Researcher: Our nanobody is to cover a patch of helices and adjoining loop on a carboxymuconolactone decarboxylase family protein from Glutamicibacter arilaitensis.

The target sequence is: MSDRTAELINLRVSQINGCAYCLDLHARKALGASETLQRITLLRAWDECGGLFTEEECAALAIAEAATDLPNPEERIAAVASARLVLSDEQVAAIQWIAIAMNAFNRISILLRHPVKERELS

The starting binder, numbered sequentially rather than by an antibody scheme, is: EVQLVESGGGLVQPGGSLRLSCVGSGRDVMSGAAGWYRQAPGQEPEFLARIKSDDSTHYADSVKGRFTISRDLAKSTVYLQMDYLKPEDTAVYYCNAYVRPTHRAAWGQGTQVTVSS

Predicted starting complex, target first:
Amino acid sequence: MSDRTAELINLRVSQINGCAYCLDLHARKALGASETLQRITLLRAWDECGGLFTEEECAALAIAEAATDLPNPEERIAAVASARLVLSDEQVAAIQWIAIAMNAFNRISILLRHPVKERELS
Amino acid sequence: EVQLVESGGGLVQPGGSLRLSCVGSGRDVMSGAAGWYRQAPGQEPEFLARIKSDDSTHYADSVKGRFTISRDLAKSTVYLQMDYLKPEDTAVYYCNAYVRPTHRAAWGQGTQVTVSS
Repeated sequence: MSDRTAELINLRVSQINGCAYCLDLHARKALGASETLQRITLLRAWDECGGLFTEEECAALAIAEAATDLPNPEERIAAVASARLVLSDEQVAAIQWIAIAMNAFNRISILLRHPVKERELS
Repeated sequence: EVQLVESGGGLVQPGGSLRLSCVGSGRDVMSGAAGWYRQAPGQEPEFLARIKSDDSTHYADSVKGRFTISRDLAKSTVYLQMDYLKPEDTAVYYCNAYVRPTHRAAWGQGTQVTVSS
């Protein structure tokens, strides 16, 4: 799995959980992995963006949301079943584990009240 | 909403050919990944072929060389060309698609293919 796709998952999970520290960190990592401001800004509305995100990226984001929100069983099953049309079983498993790990890091940072530092514009 | 409709099934003799069609409601419905599956009575569904949004294809070993998947985006249609049909190919054939506007899978109702002399 590419670093770019991993950072999309990290950002989306962090948006849902409202983790400021993780949003700051992973926005920088995403830009370093060739992400664009447009895609990062629109990520919270990815399902309305047409072809701005690939079908593989949309499937990954749907899994990440399902893993984070834990919607009813029908929605969780539908997200994974739909993803299997475009992703391998190994890719689906990797996405699930990345999302689970980011949920854990979000909770730690939120509970510890990790500060966000203002950075200098160089 | 999104509907996929299979057609082109029927009765054919062994060694014959059929072309199945799967028509989606709307242009964007068939622009994502799409595929064909079949299910014979008392059997689990079997994957046959997939075409991805970049037009790359993948086939199950059981049909490789005999079946060809293709797509016509202008007609919102995915095809399965089936050649050298055998009695073992008898099943209900289903298409599916990853619907890009909704990011959800859609399935057709199925079309019966029967291969017998």

Modeller: Every structure and change in binding here is a prediction, not a measurement. Each step mutates the parent sequence, meaning the best binder so far.

Researcher: Briefly: R100L with R104V, and binding?

Modeller: They are predicted to impair it. Both replace CDR3 arginines with hydrophobic side chains, removing positive charge. Neither the start nor this variant docks convincingly, so contacts cannot explain the drop. The parent sequence stays.

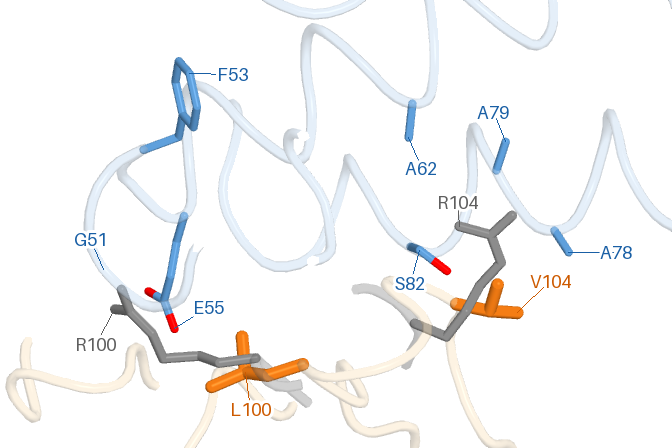
R100L and R104V with the target's Gly51, Phe53, Glu55 and Ser82; in close-ups, old side chains are gray, new ones orange and target residues blue. The close-ups each come from a single predicted structure, whose polar contacts are dashed; the text counts only contacts that most of the models share.

Researcher: Could Y98F with T102S boost the binder's affinity?

Modeller: Yes, they likely boost it greatly, and a definite pose emerges. In CDR3, Phe98 rests against the target's Glu55, Ala59, Ser82, Leu85 and Val86, while Ser102 grazes its Asp47. That largely nonpolar patch may suit a ring without tyrosine's hydroxyl, though neither mutation is tested alone. Both are carried forward.

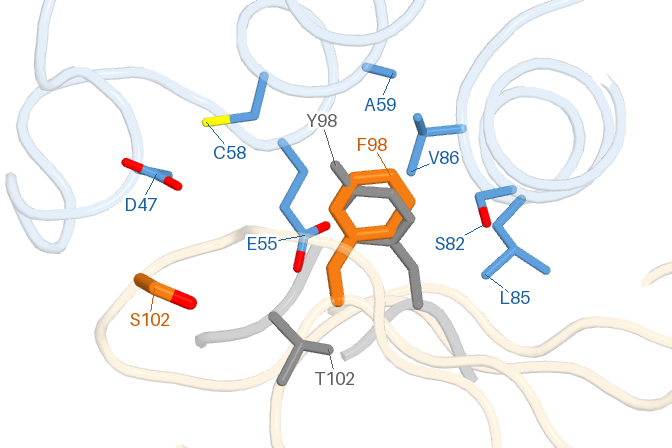
Y98F and T102S with the target's Asp47, Glu55, Ala59, Ser82, Leu85 and Val86.

Researcher: Are S53Y and P101T expected to increase affinity?

Modeller: No; a large decrease is expected. In the parent sequence, Ser53 of CDR2 hydrogen-bonds to the target's Glu55, and Pro101 of CDR3 brushes its Gly50. The variant has no reliable placement. Tyrosine may be too bulky, or threonine may loosen the loop.

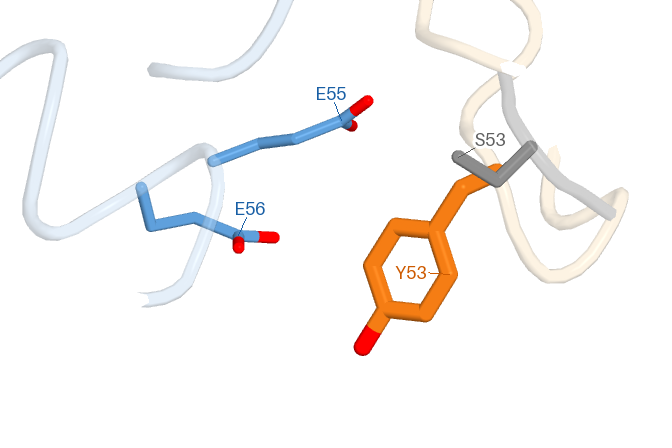
S53Y with the target's Glu55 and Glu56.

Researcher: Do V29S and V99L cost us anything in binding?

Modeller: No, they gain predicted binding, and both are kept. Neither position, in CDR1 and CDR3 respectively, holds a steady target contact before or after. Elsewhere, the binder's His103 trades the target's Cys58 for Thr54, its Phe47 leaves Arg84, and its Arg104 leaves Trp46. These shifts do not clearly explain the gain.

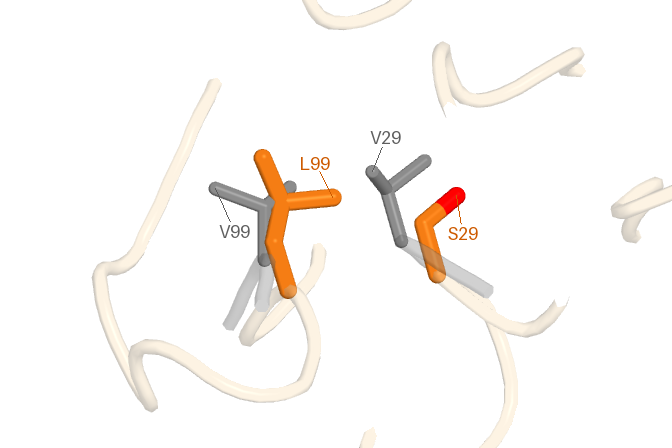
V29S and V99L, with no target residue close enough to draw.

Researcher: Can you tell me whether R50F with R104F improves or worsens binding?

Modeller: The pair worsens predicted binding sharply. Arg50 in CDR2 lies against the target's Leu85, and Arg104 just reaches its Asp47. With phenylalanines there, the pose becomes uncertain. Rigid rings may fit poorly where flexible chains sit, but either mutation could be responsible.

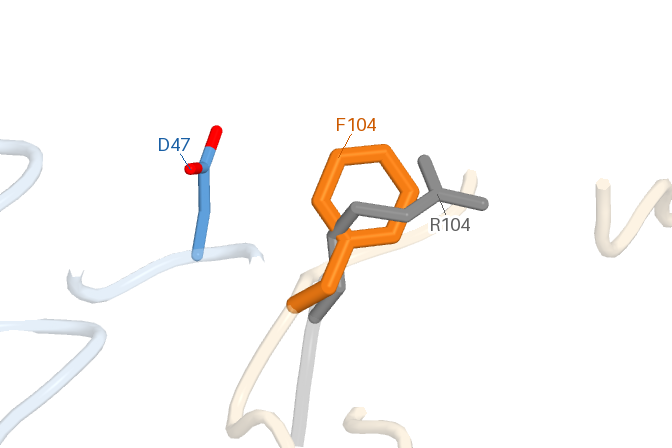
R104F with the target's Asp47, the variant laid onto the earlier design's pose.

Researcher: I'd welcome your opinion on whether A34V, N96D, P101L and R104Q push affinity up or down.

Modeller: Far down, by prediction, with no dependable pose. In the parent sequence, Asn96 of CDR3 hydrogen-bonds to the target's Ser82 and contacts its Leu85. Pro101 makes a backbone hydrogen bond with the target's Gly51, while Ala34 of CDR1 and Arg104 skim its Leu85 and Asp47. Burying aspartate's charge could be costly, though that is only one suspect.

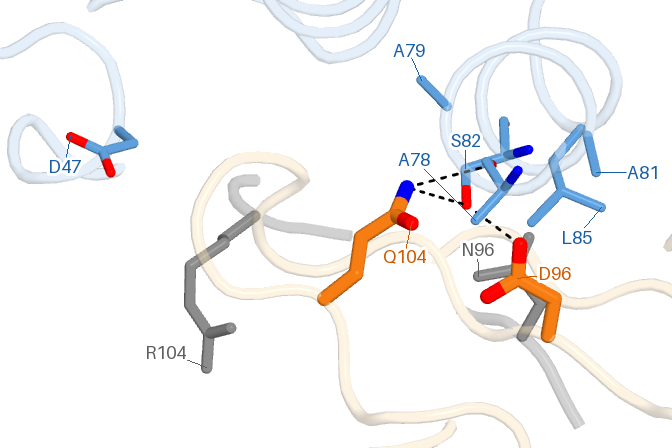
N96D and R104Q with the target's Asp47, Ala81, Ser82 and Leu85.

Researcher: Briefly: R104M and binding?

Modeller: It is predicted to improve it. Where arginine only grazes the target's Asp47, methionine settles against both Trp46 and Asp47, and the binder's Phe47 regains the target's Arg84. A flexible, unbranched, nonpolar chain seems to suit the tryptophan; the valine, phenylalanine and glutamine tried earlier all came with other mutations. Met104 joins the parent sequence.

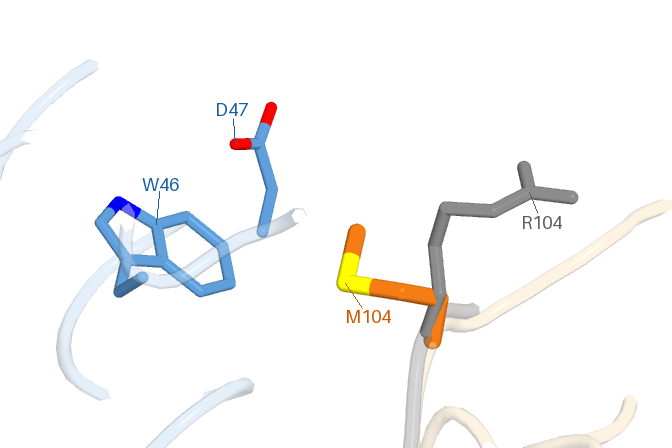
R104M with the target's Trp46 and Asp47.

Researcher: Could K52L, A97L, F98Y and R100H boost affinity?

Modeller: No, they likely reduce it greatly, and the docking becomes unreliable. In the parent sequence, Lys52 of CDR2 leans on the target's Val86, Ala97 skims its Leu85, and Arg100 forms a salt bridge with its Glu55. Phe98 also regains the hydroxyl it had in the poorly docked start. That is suggestive, but the blame cannot be assigned.

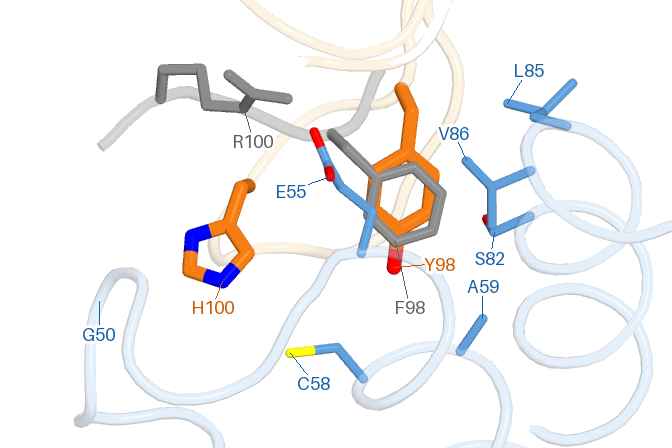
F98Y and R100H with the target's Glu55, Ala59, Ser82, Leu85 and Val86.

Researcher: Are A34P and P101Y expected to increase affinity?

Modeller: No; a steep decrease is expected, with no settled pose. Ala34 lightly touches the target's Leu85, and Pro101 its Gly50 and Gly51. Proline at 34 removes a backbone NH and may distort the strand, while tyrosine at 101 gives up proline's rigidity and adds bulk.

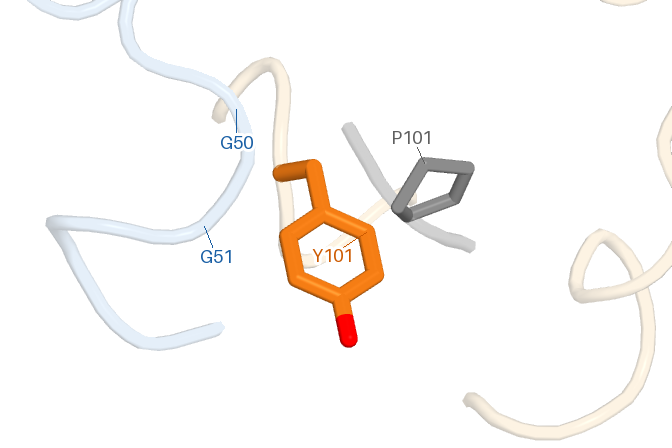
P101Y with the target's Gly50 and Gly51, the variant laid onto the earlier design's pose.

Researcher: Do A34L, G35D, P101T and S102L cost us anything?

Modeller: Yes, much predicted binding is lost, along with any clear placement. Ala34 and Gly35 in CDR1 sit at the edge of the target's Leu85, and Pro101 and Ser102 beside its Gly50 and Gly51. Light contact need not mean spare room: larger side chains, or a charge beside the leucine, may prevent close approach.

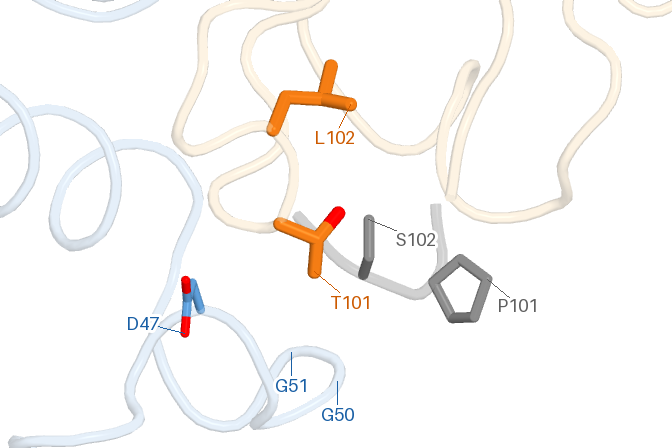
P101T and S102L with the target's Asp47, Gly50 and Gly51, the variant laid onto the earlier design's pose.

Researcher: Can you tell me whether G32S improves or worsens binding?

Modeller: It worsens it severely in the prediction. Gly32 in CDR1 only brushes the target's Glu55, yet serine alone leaves the pose in doubt. Perhaps there is no room for a side chain, or the loop needs backbone angles that favor glycine.

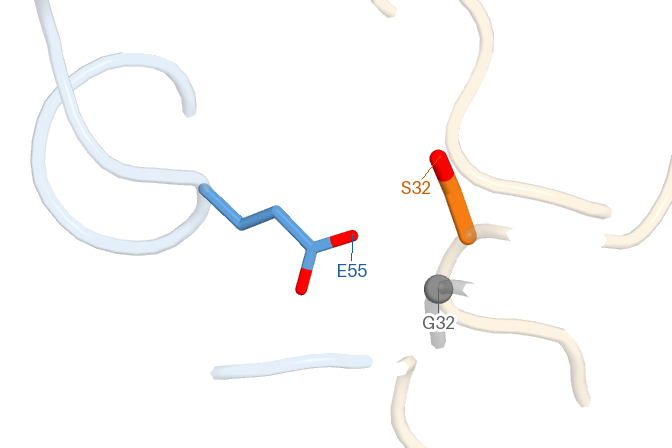
G32S with the target's Glu55.

Researcher: I'd welcome your opinion on whether A97F pushes affinity up or down.

Modeller: Down a long way, as modelled. The ring makes no more than alanine's glancing contact with the target's Leu85. The binder's Lys52 gains a salt bridge to the target's Glu56, but its Asn96 loses packing against Ser82, and its His103 loses both Gly51 and a hydrogen bond to the Phe53 backbone. The extra bulk seems to unsettle CDR3.

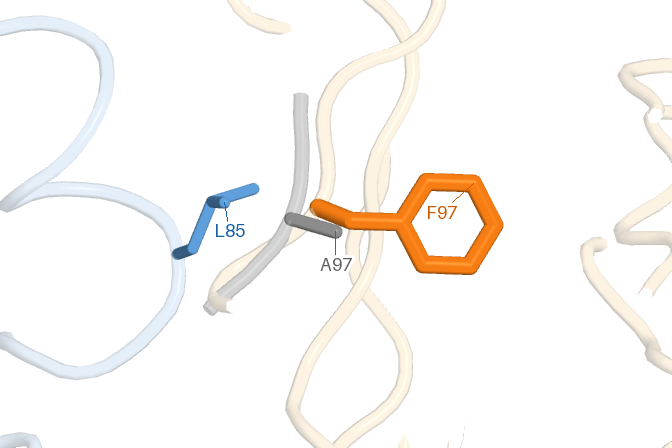
A97F with the target's Leu85.

Researcher: Briefly: S29V with S102G, and binding?

Modeller: They impair predicted binding badly. Position 29 still has no steady contact. Gly102 adds faint contacts with the target's Phe53, Glu55 and Cys58 to serine's with Gly50 and Gly51, and the binder's Ser53 gains a hydrogen bond to Glu55. However, Phe98 leaves the target's Ala59 and Val86, and the framework's Pro45 leaves its Ile77. Light touches apparently cannot replace that nonpolar packing.

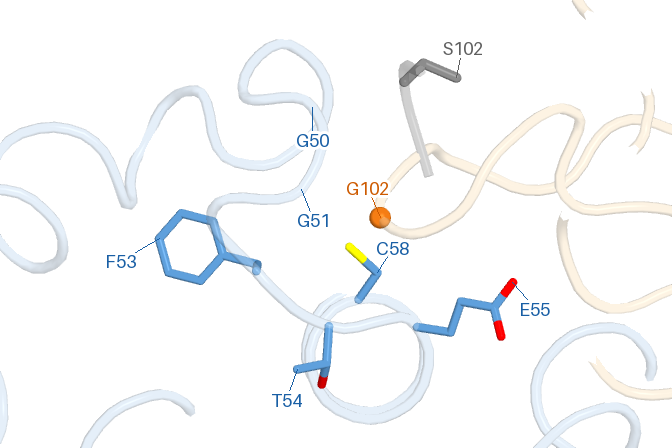
S102G with the target's Gly50, Gly51, Phe53, Glu55 and Cys58, the old binder laid onto the new pose.

Researcher: Could S31K, K52R, L99V and R100H boost affinity?

Modeller: Yes, they likely boost it. Arg52 keeps lysine's contact with the target's Val86 and adds a hydrogen bond to its Leu85 backbone, plausibly through arginine's longer reach. His100 replaces the salt bridge to the target's Glu55 with a hydrogen bond, so that bridge looks dispensable. Positions 31 and 99 have no steady contact either way. All four are carried forward, and none can take sole credit.

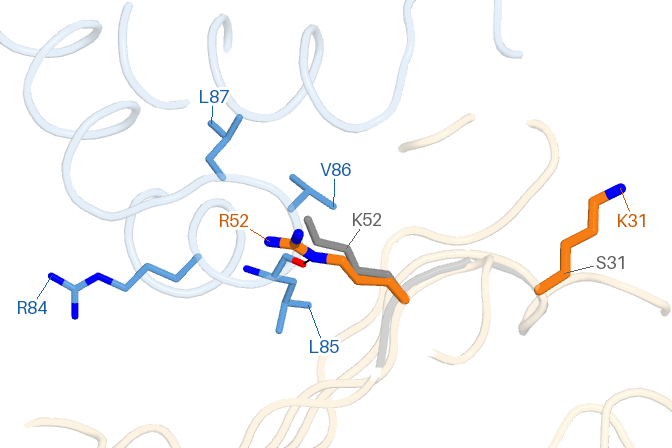
K52R and S31K with the target's Arg84, Leu85, Val86 and Leu87.

Researcher: Are N96L and A97P expected to increase affinity?

Modeller: No; a large decrease is expected, and the pose shifts. Leu96 contacts the target's Ala81 and Ser82, but lacks asparagine's hydrogen bond to Ser82 and its contact with Leu85. Pro97 grazes Ser82 as well as Leu85. His100 picks up the target's Trp46 and Asp47, while the binder's Ala33, Pro45 and Arg52 lose their Glu55 hydrogen bond, Ile77 contact and Leu85 hydrogen bond, respectively. Losing a polar anchor or kinking the backbone could explain the move.

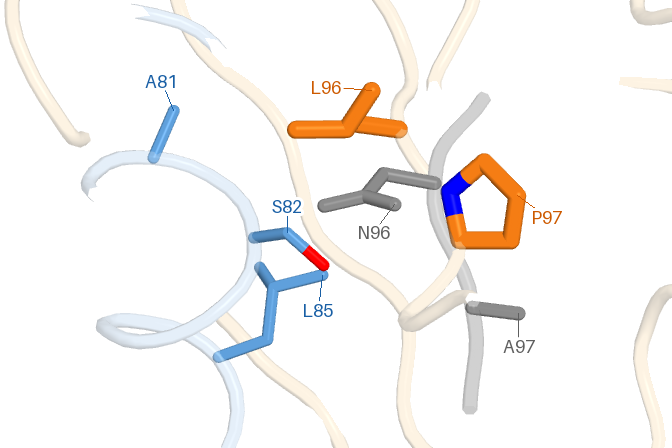
N96L and A97P with the target's Ala81, Ser82 and Leu85.

Researcher: Does G32R cost us anything?

Modeller: Yes, a great deal of predicted binding is lost. Arginine might pair with the target's Glu55, which glycine skims, but no trustworthy pose forms. Since serine also fares badly here, the likely problem is having a side chain at all.

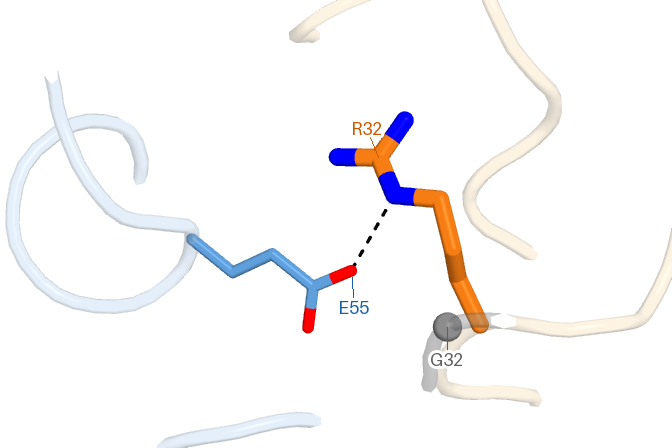
G32R with the target's Glu55.

Researcher: Can you tell me whether A34L, R52F, S102T and H103Y improve or worsen binding?

Modeller: They worsen predicted binding greatly, leaving the pose unresolved. Phenylalanine cannot make Arg52's hydrogen bond to the target's Leu85 backbone. Tyrosine may not fit where His103 nestles against the target's Gly51, Thr54 and Glu55 and hydrogen-bonds to its Phe53 backbone. Ala34 and Ser102, lightly touching the target's Leu85 and glycine pair respectively, also grow larger. Any of these could contribute.

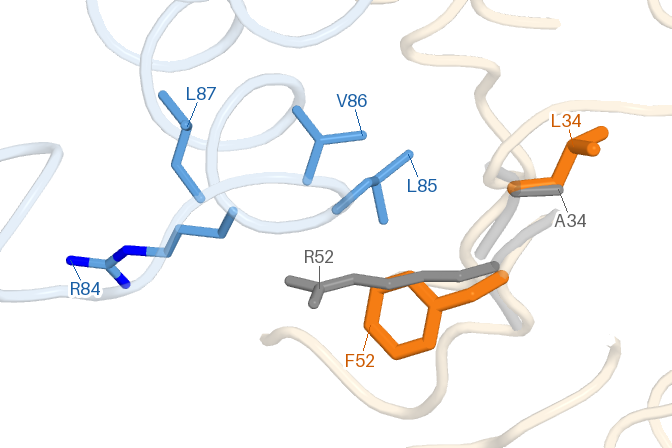
R52F and A34L with the target's Arg84, Leu85, Val86 and Leu87, the variant laid onto the earlier design's pose.

Researcher: Which design comes out best overall?

Modeller: The one carrying V29S, S31K, K52R, Y98F, R100H, T102S and R104M, with position 99 back to valine. It is predicted to bind far better than the start, with a well-defined interface.

Its sequence is: EVQLVESGGGLVQPGGSLRLSCVGSGRDSMKGAAGWYRQAPGQEPEFLARIRSDDSTHYADSVKGRFTISRDLAKSTVYLQMDYLKPEDTAVYYCNAFVHPSHMAAWGQGTQVTVSS

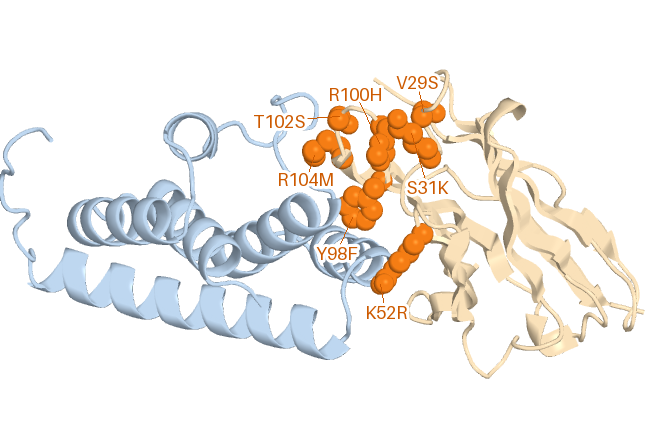
The final complex, with the target pale blue, the binder pale orange and side chains that differ from the start as orange spheres.

Researcher: What does this target want from a binder?

Modeller: The predictions favor nonpolar packing ringed by hydrogen bonds. On the helices, that means phenylalanine at binder position 98 against the target's Ala59, Leu85 and Val86, asparagine at 96 bonding to Ser82, and arginines at 50 and 52 reaching the backbone of Arg84 and Leu85. The framework's Tyr37, Pro45 and Trp107 cover the target's Ile77, Ala78, Ala81 and Ser82.

The target's Glu55 takes hydrogen bonds from the binder's His100 and Ala33 backbone. Along the target's loop, the predictions favor Pro101 and His103 bonding to the backbone of Gly51 and Phe53, and a flexible nonpolar Met104 against Trp46.

They argue most directly against replacing the binder's Gly32 or putting a bulky ring at 97. Less certainly, because the mutations come in groups, they favor keeping Ala34 and Gly35 small, retaining Pro101 and Ser102, and avoiding tyrosine at 98 or a charged or nonpolar replacement for Asn96.